The starting design is a nanobody against the UPF0102 protein Glov_2230 of Trichlorobacter lovleyi.

Target: MPLIGKGNQAVGDLGEQTAADYLVKQGYRILERNFRSRGGEVDIVAKDRQGCIAFVEVKTRRSLAYGLPQLAVTQRKQHQISKGALAWISKNRLHECTARFDVIAVLLQDGSEPTIEHIPNAFDLAY

Starting nanobody: QLQLVESGGGLVQPGGSLRLSCEASGFTSGIVGMGWYRQAPGKQRELVAFIFNGGAIMYADSVKGRFTISRDNAKNTVYLQMNSLRPEDTAIYYCATIVPRPDDPGDFDEYWGKGTPVTVSS

Structure prediction before any mutation:
Amino acid sequence: MPLIGKGNQAVGDLGEQTAADYLVKQGYRILERNFRSRGGEVDIVAKDRQGCIAFVEVKTRRSLAYGLPQLAVTQRKQHQISKGALAWISKNRLHECTARFDVIAVLLQDGSEPTIEHIPNAFDLAY
Amino acid sequence: QLQLVESGGGLVQPGGSLRLSCEASGFTSGIVGMGWYRQAPGKQRELVAFIFNGGAIMYADSVKGRFTISRDNAKNTVYLQMNSLRPEDTAIYYCATIVPRPDDPGDFDEYWGKGTPVTVSS
Repeated sequence: MPLIGKGNQAVGDLGEQTAADYLVKQGYRILERNFRSRGGEVDIVAKDRQGCIAFVEVKTRRSLAYGLPQLAVTQRKQHQISKGALAWISKNRLHECTARFDVIAVLLQDGSEPTIEHIPNAFDLAY
Repeated sequence: QLQLVESGGGLVQPGGSLRLSCEASGFTSGIVGMGWYRQAPGKQRELVAFIFNGGAIMYADSVKGRFTISRDNAKNTVYLQMNSLRPEDTAIYYCATIVPRPDDPGDFDEYWGKGTPVTVSS
């Protein structure tokens, strides 16, 4: 399906699904998507093959004239994601695993496969 | 009244070890977690290690494999075992805890100890 005419939310939704599919292909188990709390949010919560928890921020761009999305996450966004992660951990009581924050950049391309870059440990808990 | 008291800091040679302790008192149930931050002169305070209510642990990349955080529930105490210390680990180490606000469960308060200095030097 062509990307022309789709809104920003539709592009973001496709990018997030692409990231989730990538993680599953890499052996991750998706635990939660689009988790929201007061003042916090996490795009994807996933467990890797070693049992570690990744709180994943997905950054999506179209390929019309732009390269991969800027991988840096602002301090404000890091705080927001961190609040979401804390809320998720409070609710789910994770046991005996490590946790980290990852970024997945998705470049959506008409007529070809998306380009994905996965940056593990992109930032520390910002709270 | 809520208090966090750190101990165990000091002067140590490069390659040495220290064990920091943080005893919490006056906290009721509901903490999200406890952990360690550090601040070197002229630098921003940074995460070192954090242990969450369910036991999940987060480490800064710079200390992975060298530092270990643990908790003794019976003593309401969190420990930081610091091995293979480097001069770059020189800082004041702060214990911190994060608790949900009672009137706004989606927001959190943070509580800090006074800090314990660690110096890694020949």

Structures and outcomes alike are computed, not measured: each change is judged by how its predicted interface scores. Numbering is sequential along each chain, not an antibody scheme, and residues are the binder's unless marked as the target's.

CDR2 makes backbone hydrogen bonds from G55 to target L94 and from I57 to target C97 and A99. Around them, F50, F52, A56 and M58 cover a hydrophobic patch that includes target L86, I89, L94, F101 and L125. In CDR3, I98 and F108 rest against target L86 and Y127, while D104 and D107 form salt bridges with target R38 and K83, respectively. This design is the reference until a mutant outscores it.

## Mutant 1

G55I/M58I lowers predicted affinity. In the reference, G55 bonds to the backbone of target L94, and M58 lies against target A99, F101 and L125. Stiff, branched isoleucines may fit these places poorly, but the mutant cannot be placed reliably.

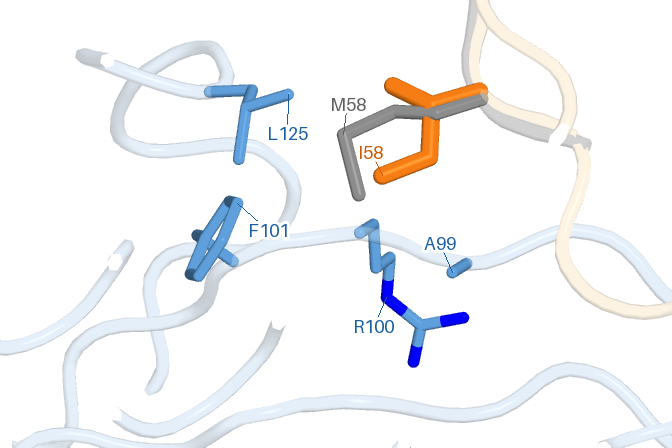
M58I overlaid on the reference pose, with the old side chain gray, the new one orange and target A99, R100, F101 and L125 blue. In every panel, a dashed line is a polar contact in that particular model; only those that persist from model to model count as bonds in the text.

## Mutant 2

M58F/D107G is predicted to bind more weakly. Glycine removes the carboxylate that pairs with target K83, a plausible cost. With the new pose uncertain, the ring's effect at 58 is unknown.

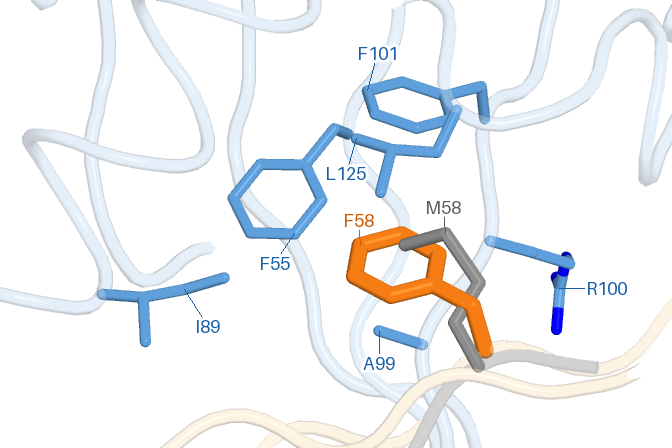
M58F among target F55, I89, A99, F101 and L125.

## Mutant 3

With G54N/G106A, the modelled interface deteriorates. G54 only grazes the target's R93–E96 loop, and G106 brushes target R38 and K83. These faint contacts do not explain the loss, and no dependable new pose emerges.

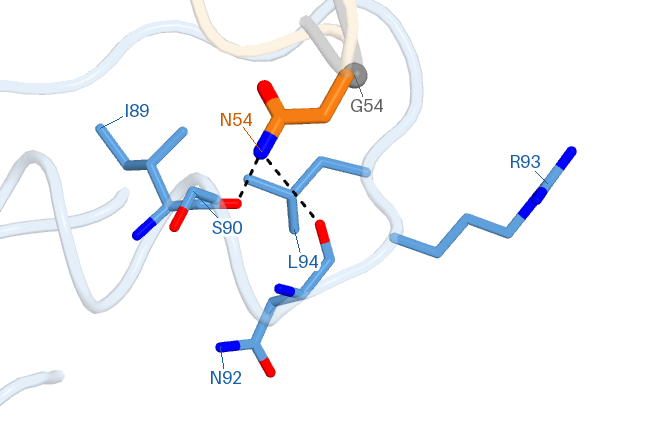
G54N beside target I89, S90, N92, R93 and L94.

## Mutant 4

A56V/I98A is inferior by the score. It adds bulk where A56 meets target L94 and C97, and removes bulk where I98 meets target L86 and Y127. The resulting fit is unresolved, so neither change can be singled out.

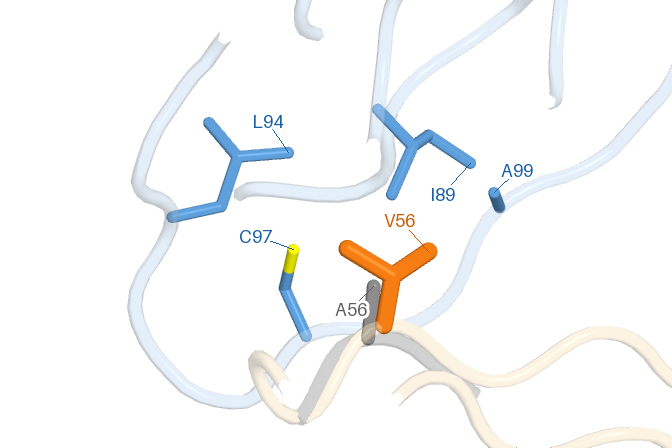
A56V near target I89, L94, C97 and A99.

## Mutant 5

G54N/A56V is predicted to bind more tightly and becomes the reference. N54 hydrogen-bonds to the backbone of target I89, where glycine offered no side chain. V56 keeps target L94 and trades target C97 for I89, while V32 loses its packing against target L86.

A polar anchor beside fuller hydrophobic packing plausibly explains the gain. Both changes also appear in inferior pairs, so a pair's result is no verdict on either member.

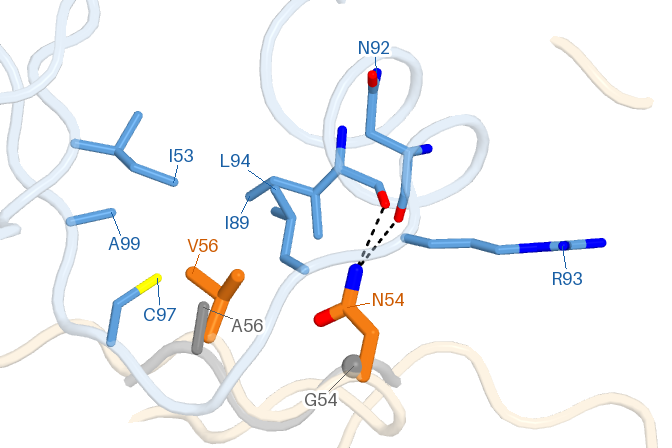
G54N/A56V with target I89, N92, R93, L94 and C97.

## Mutant 6

Predicted affinity for V32S/F52Y is much lower. V32 now only skims target S90, whereas F52 sits on target L86 and I89. An added hydroxyl may be costly against that nonpolar surface, though there is no trustworthy pose to confirm it.

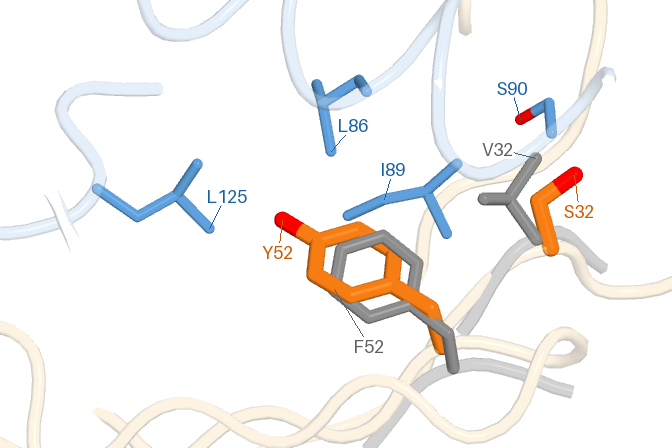
V32S/F52Y overlaid on the reference pose, with target L86, I89, S90 and L125.

## Mutant 7

I57V/F108L is predicted to bind more weakly. Valine could in principle keep I57's backbone bonds, so suspicion falls on losing the F108 ring from target L86 and Y127. The mutant's own contacts remain uncertain.

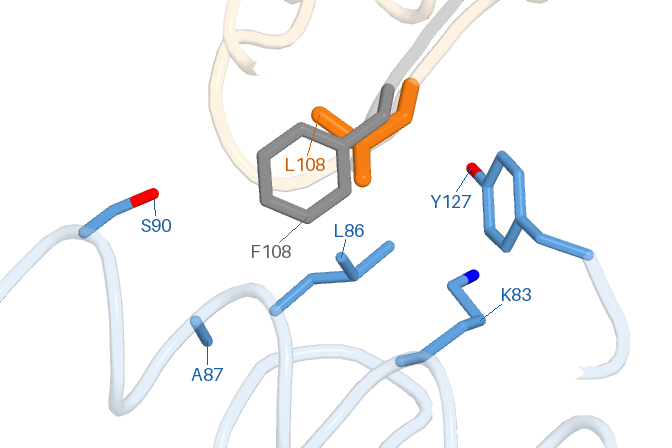
F108L near target K83, L86, A87, S90 and Y127.

## Mutant 8

For N54Y/V56L, predicted affinity is lower. Tyrosine replaces the amide that bonds to target I89, and leucine may crowd the space beside target I89 and L94. The prediction settles on no clear arrangement.

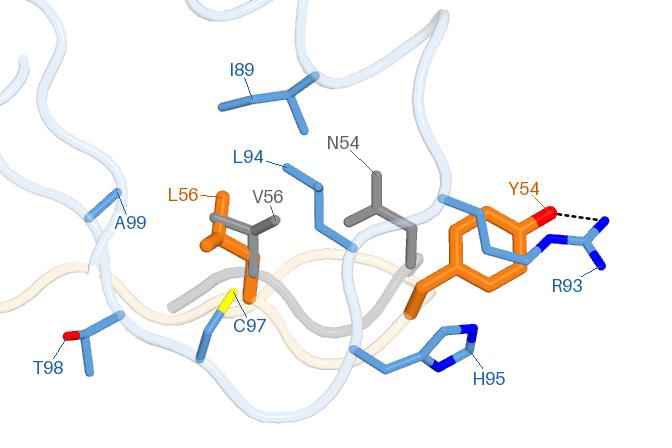
N54Y/V56L beside target I89, R93, L94, H95 and C97.

## Mutant 9

With I98V/G106D, the modelled interface deteriorates sharply. Valine shortens a side chain touching target L86 and Y127, and aspartate adds charge near target R38 and K83. That seemingly complementary charge does not rescue the pair, whose placement is unreliable.

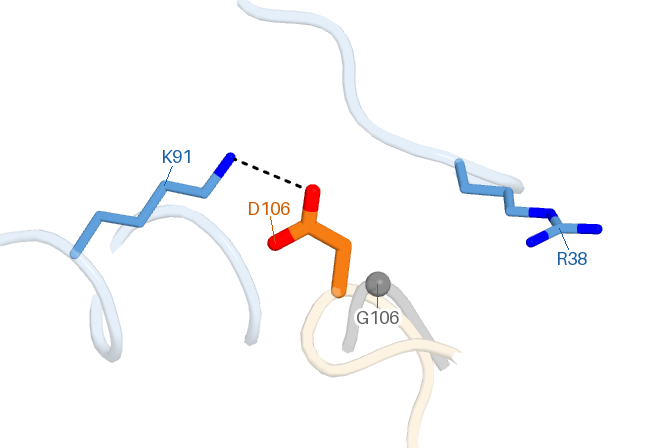
G106D with target R38 and K91.

## Mutant 10

V56L/F108L is far inferior by the score. It reshapes two hydrophobic contacts, V56 on target I89 and L94, and F108 on target L86 and Y127, leaving no convincing pose. Shape seems to matter as well as hydrophobicity.

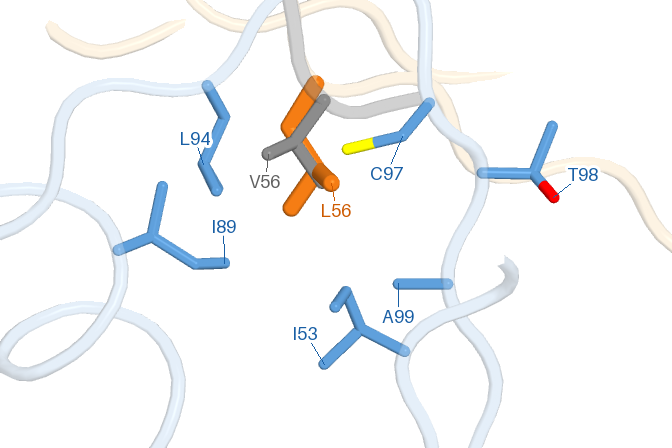
V56L among target I53, I89, L94, C97 and A99.

## Mutant 11

N54L/G106Q has lower predicted affinity. Leucine cannot reproduce asparagine's hydrogen bond to target I89, and glutamine adds bulk near target R38 and K83. Either could be responsible, as the new geometry is unclear.

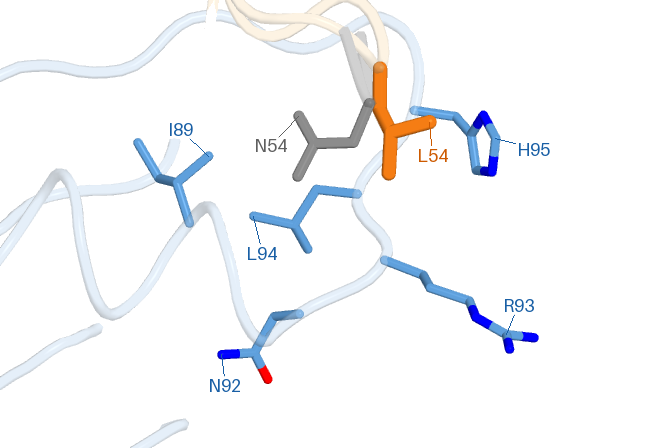
N54L beside target I89, N92, R93, L94 and H95.

## Mutant 12

With I98A/E110R, the modelled interface improves greatly, and both changes join G54N/A56V in the reference. A98 still touches target L86 but releases target Y127. R110 lies against that tyrosine, which E110 hardly reached. Arginine suits aromatic rings, and its charge may also suit the target's C-terminus there.

Elsewhere, Y37 gains a hydrogen bond to the backbone of target L125, the G106 backbone bonds to target S37, and D107 meets target G39. D107 and F108 give up their contacts with target Y127. This suggests that CDR3 resettles, though neither change can take sole credit.

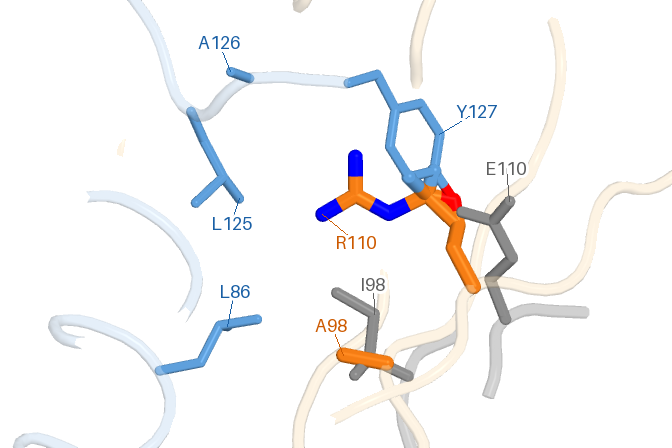
I98A/E110R with target L86, L125, A126 and Y127.

## Mutant 13

I57E/G106W is predicted to bind much more weakly. E57 preserves the backbone pairing with target C97 and A99. W106 leans on target A87 and K91 but loses glycine's hydrogen bonds to target S37 and G39, and D107 also leaves target G39. The new packing may be a poor exchange for close backbone contact.

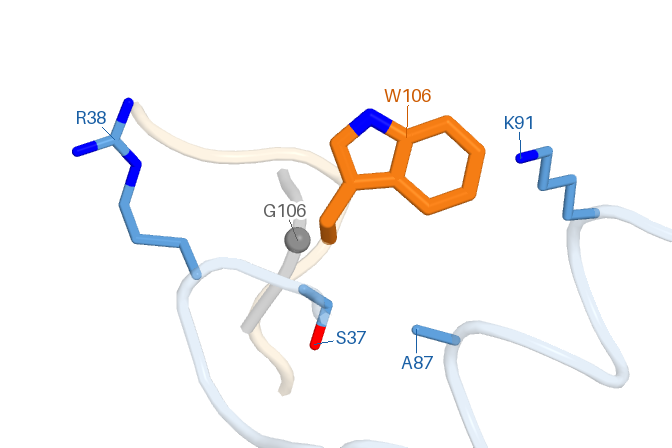
G106W among target S37, R38, A87 and K91.

## Mutant 14

V56W/Y111I gives far lower predicted affinity. Tryptophan is probably too large for valine's place against target I89 and L94. Y111 has no consistent target contact but could support the loop, and no reliable pose separates these explanations.

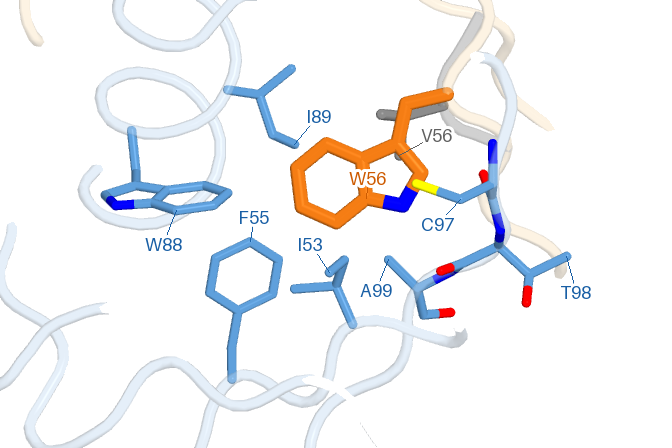
V56W near target I53, F55, W88, I89 and C97.

## Mutant 15

D104Y/D107T is markedly inferior by the score. Neutral side chains cannot form the salt bridges to target R38 and K83. That is a likely cause, although where the mutant sits is uncertain.

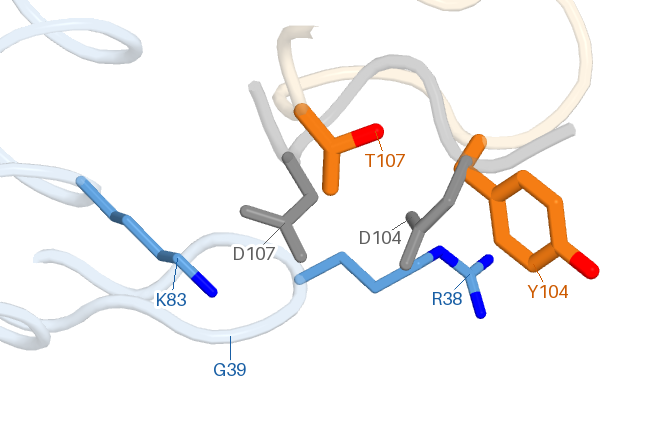
D104Y/D107T with target R38, G39 and K83.

## Mutant 16

With M58F/G106D, predicted affinity is lower. F58 keeps methionine's partners and adds target I89. D106 touches target S37 and A87 and forms a salt bridge with target K91, but glycine's hydrogen bonds to target S37 and G39 disappear.

Y37 also loses its bond to target L125, and A98 leaves target L86. These losses apparently outweigh the gains, including a new G55 backbone bond to target C97.

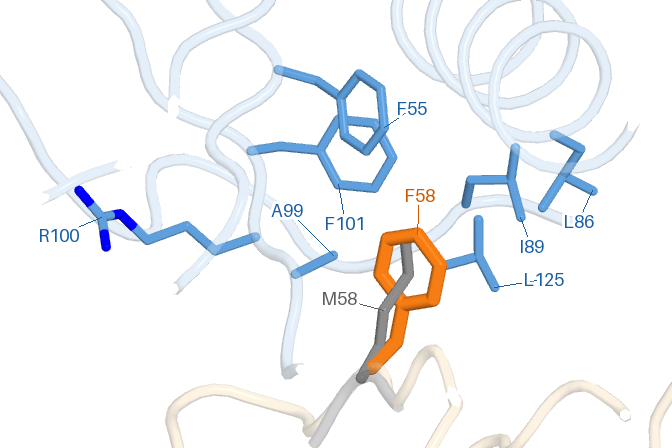
M58F among target F55, L86, I89, A99, F101 and L125.

## Mutant 17

F108Y/R110N is predicted to bind far more weakly. Tyrosine adds a hydroxyl to the ring touching target L86 and A87, and asparagine lacks arginine's charge and reach toward target Y127. Both are plausible costs, but the new contacts cannot be established.

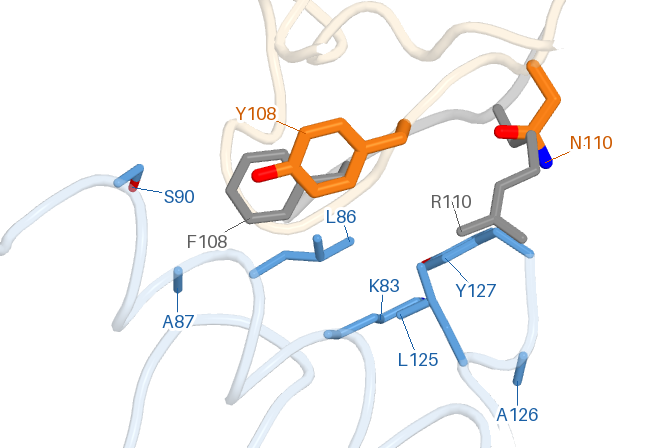
F108Y/R110N near target K83, L86, A87, S90 and Y127.

## The resulting design

The best design is mutant 12, carrying G54N/A56V/I98A/E110R. Its predicted affinity is far higher than the starting design's, and its interface is modelled with moderate confidence.

Final nanobody: QLQLVESGGGLVQPGGSLRLSCEASGFTSGIVGMGWYRQAPGKQRELVAFIFNNGVIMYADSVKGRFTISRDNAKNTVYLQMNSLRPEDTAIYYCATAVPRPDDPGDFDRYWGKGTPVTVSS

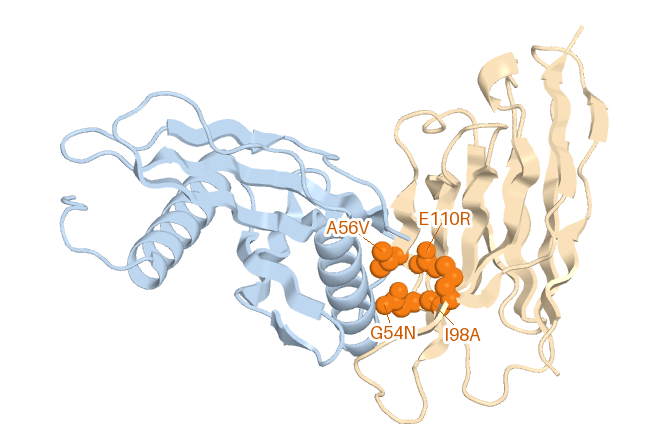
The final complex, with the target pale blue, the binder pale orange and the side chains of G54N/A56V/I98A/E110R as orange spheres.

## What the predictions favor

Every mutant carries two changes, so preferences at single positions are inferences. In CDR2, the predictions favor hydrophobic F50, F52 and M58 over the target's nonpolar patch, backbone pairing at I57, and a hydrogen-bonding asparagine at 54 together with a compact valine at 56.

In CDR3, they favor acidic residues at 104 and 107 facing target R38 and K83, glycine at 106 against target S37 and G39, and phenylalanine at 108 on the target helix. A small residue at 98 goes well with arginine at 110 beside target Y127. Framework Y37, Q44 and D61 add hydrogen bonds to target L125, Q75 and N121, respectively.

The predictions disfavor pairs that put a side chain at 106, exceed valine's size at 56, replace N54 or M58, remove the salt bridges, add hydroxyls to the rings at 52 or 108, or swap F108 for leucine.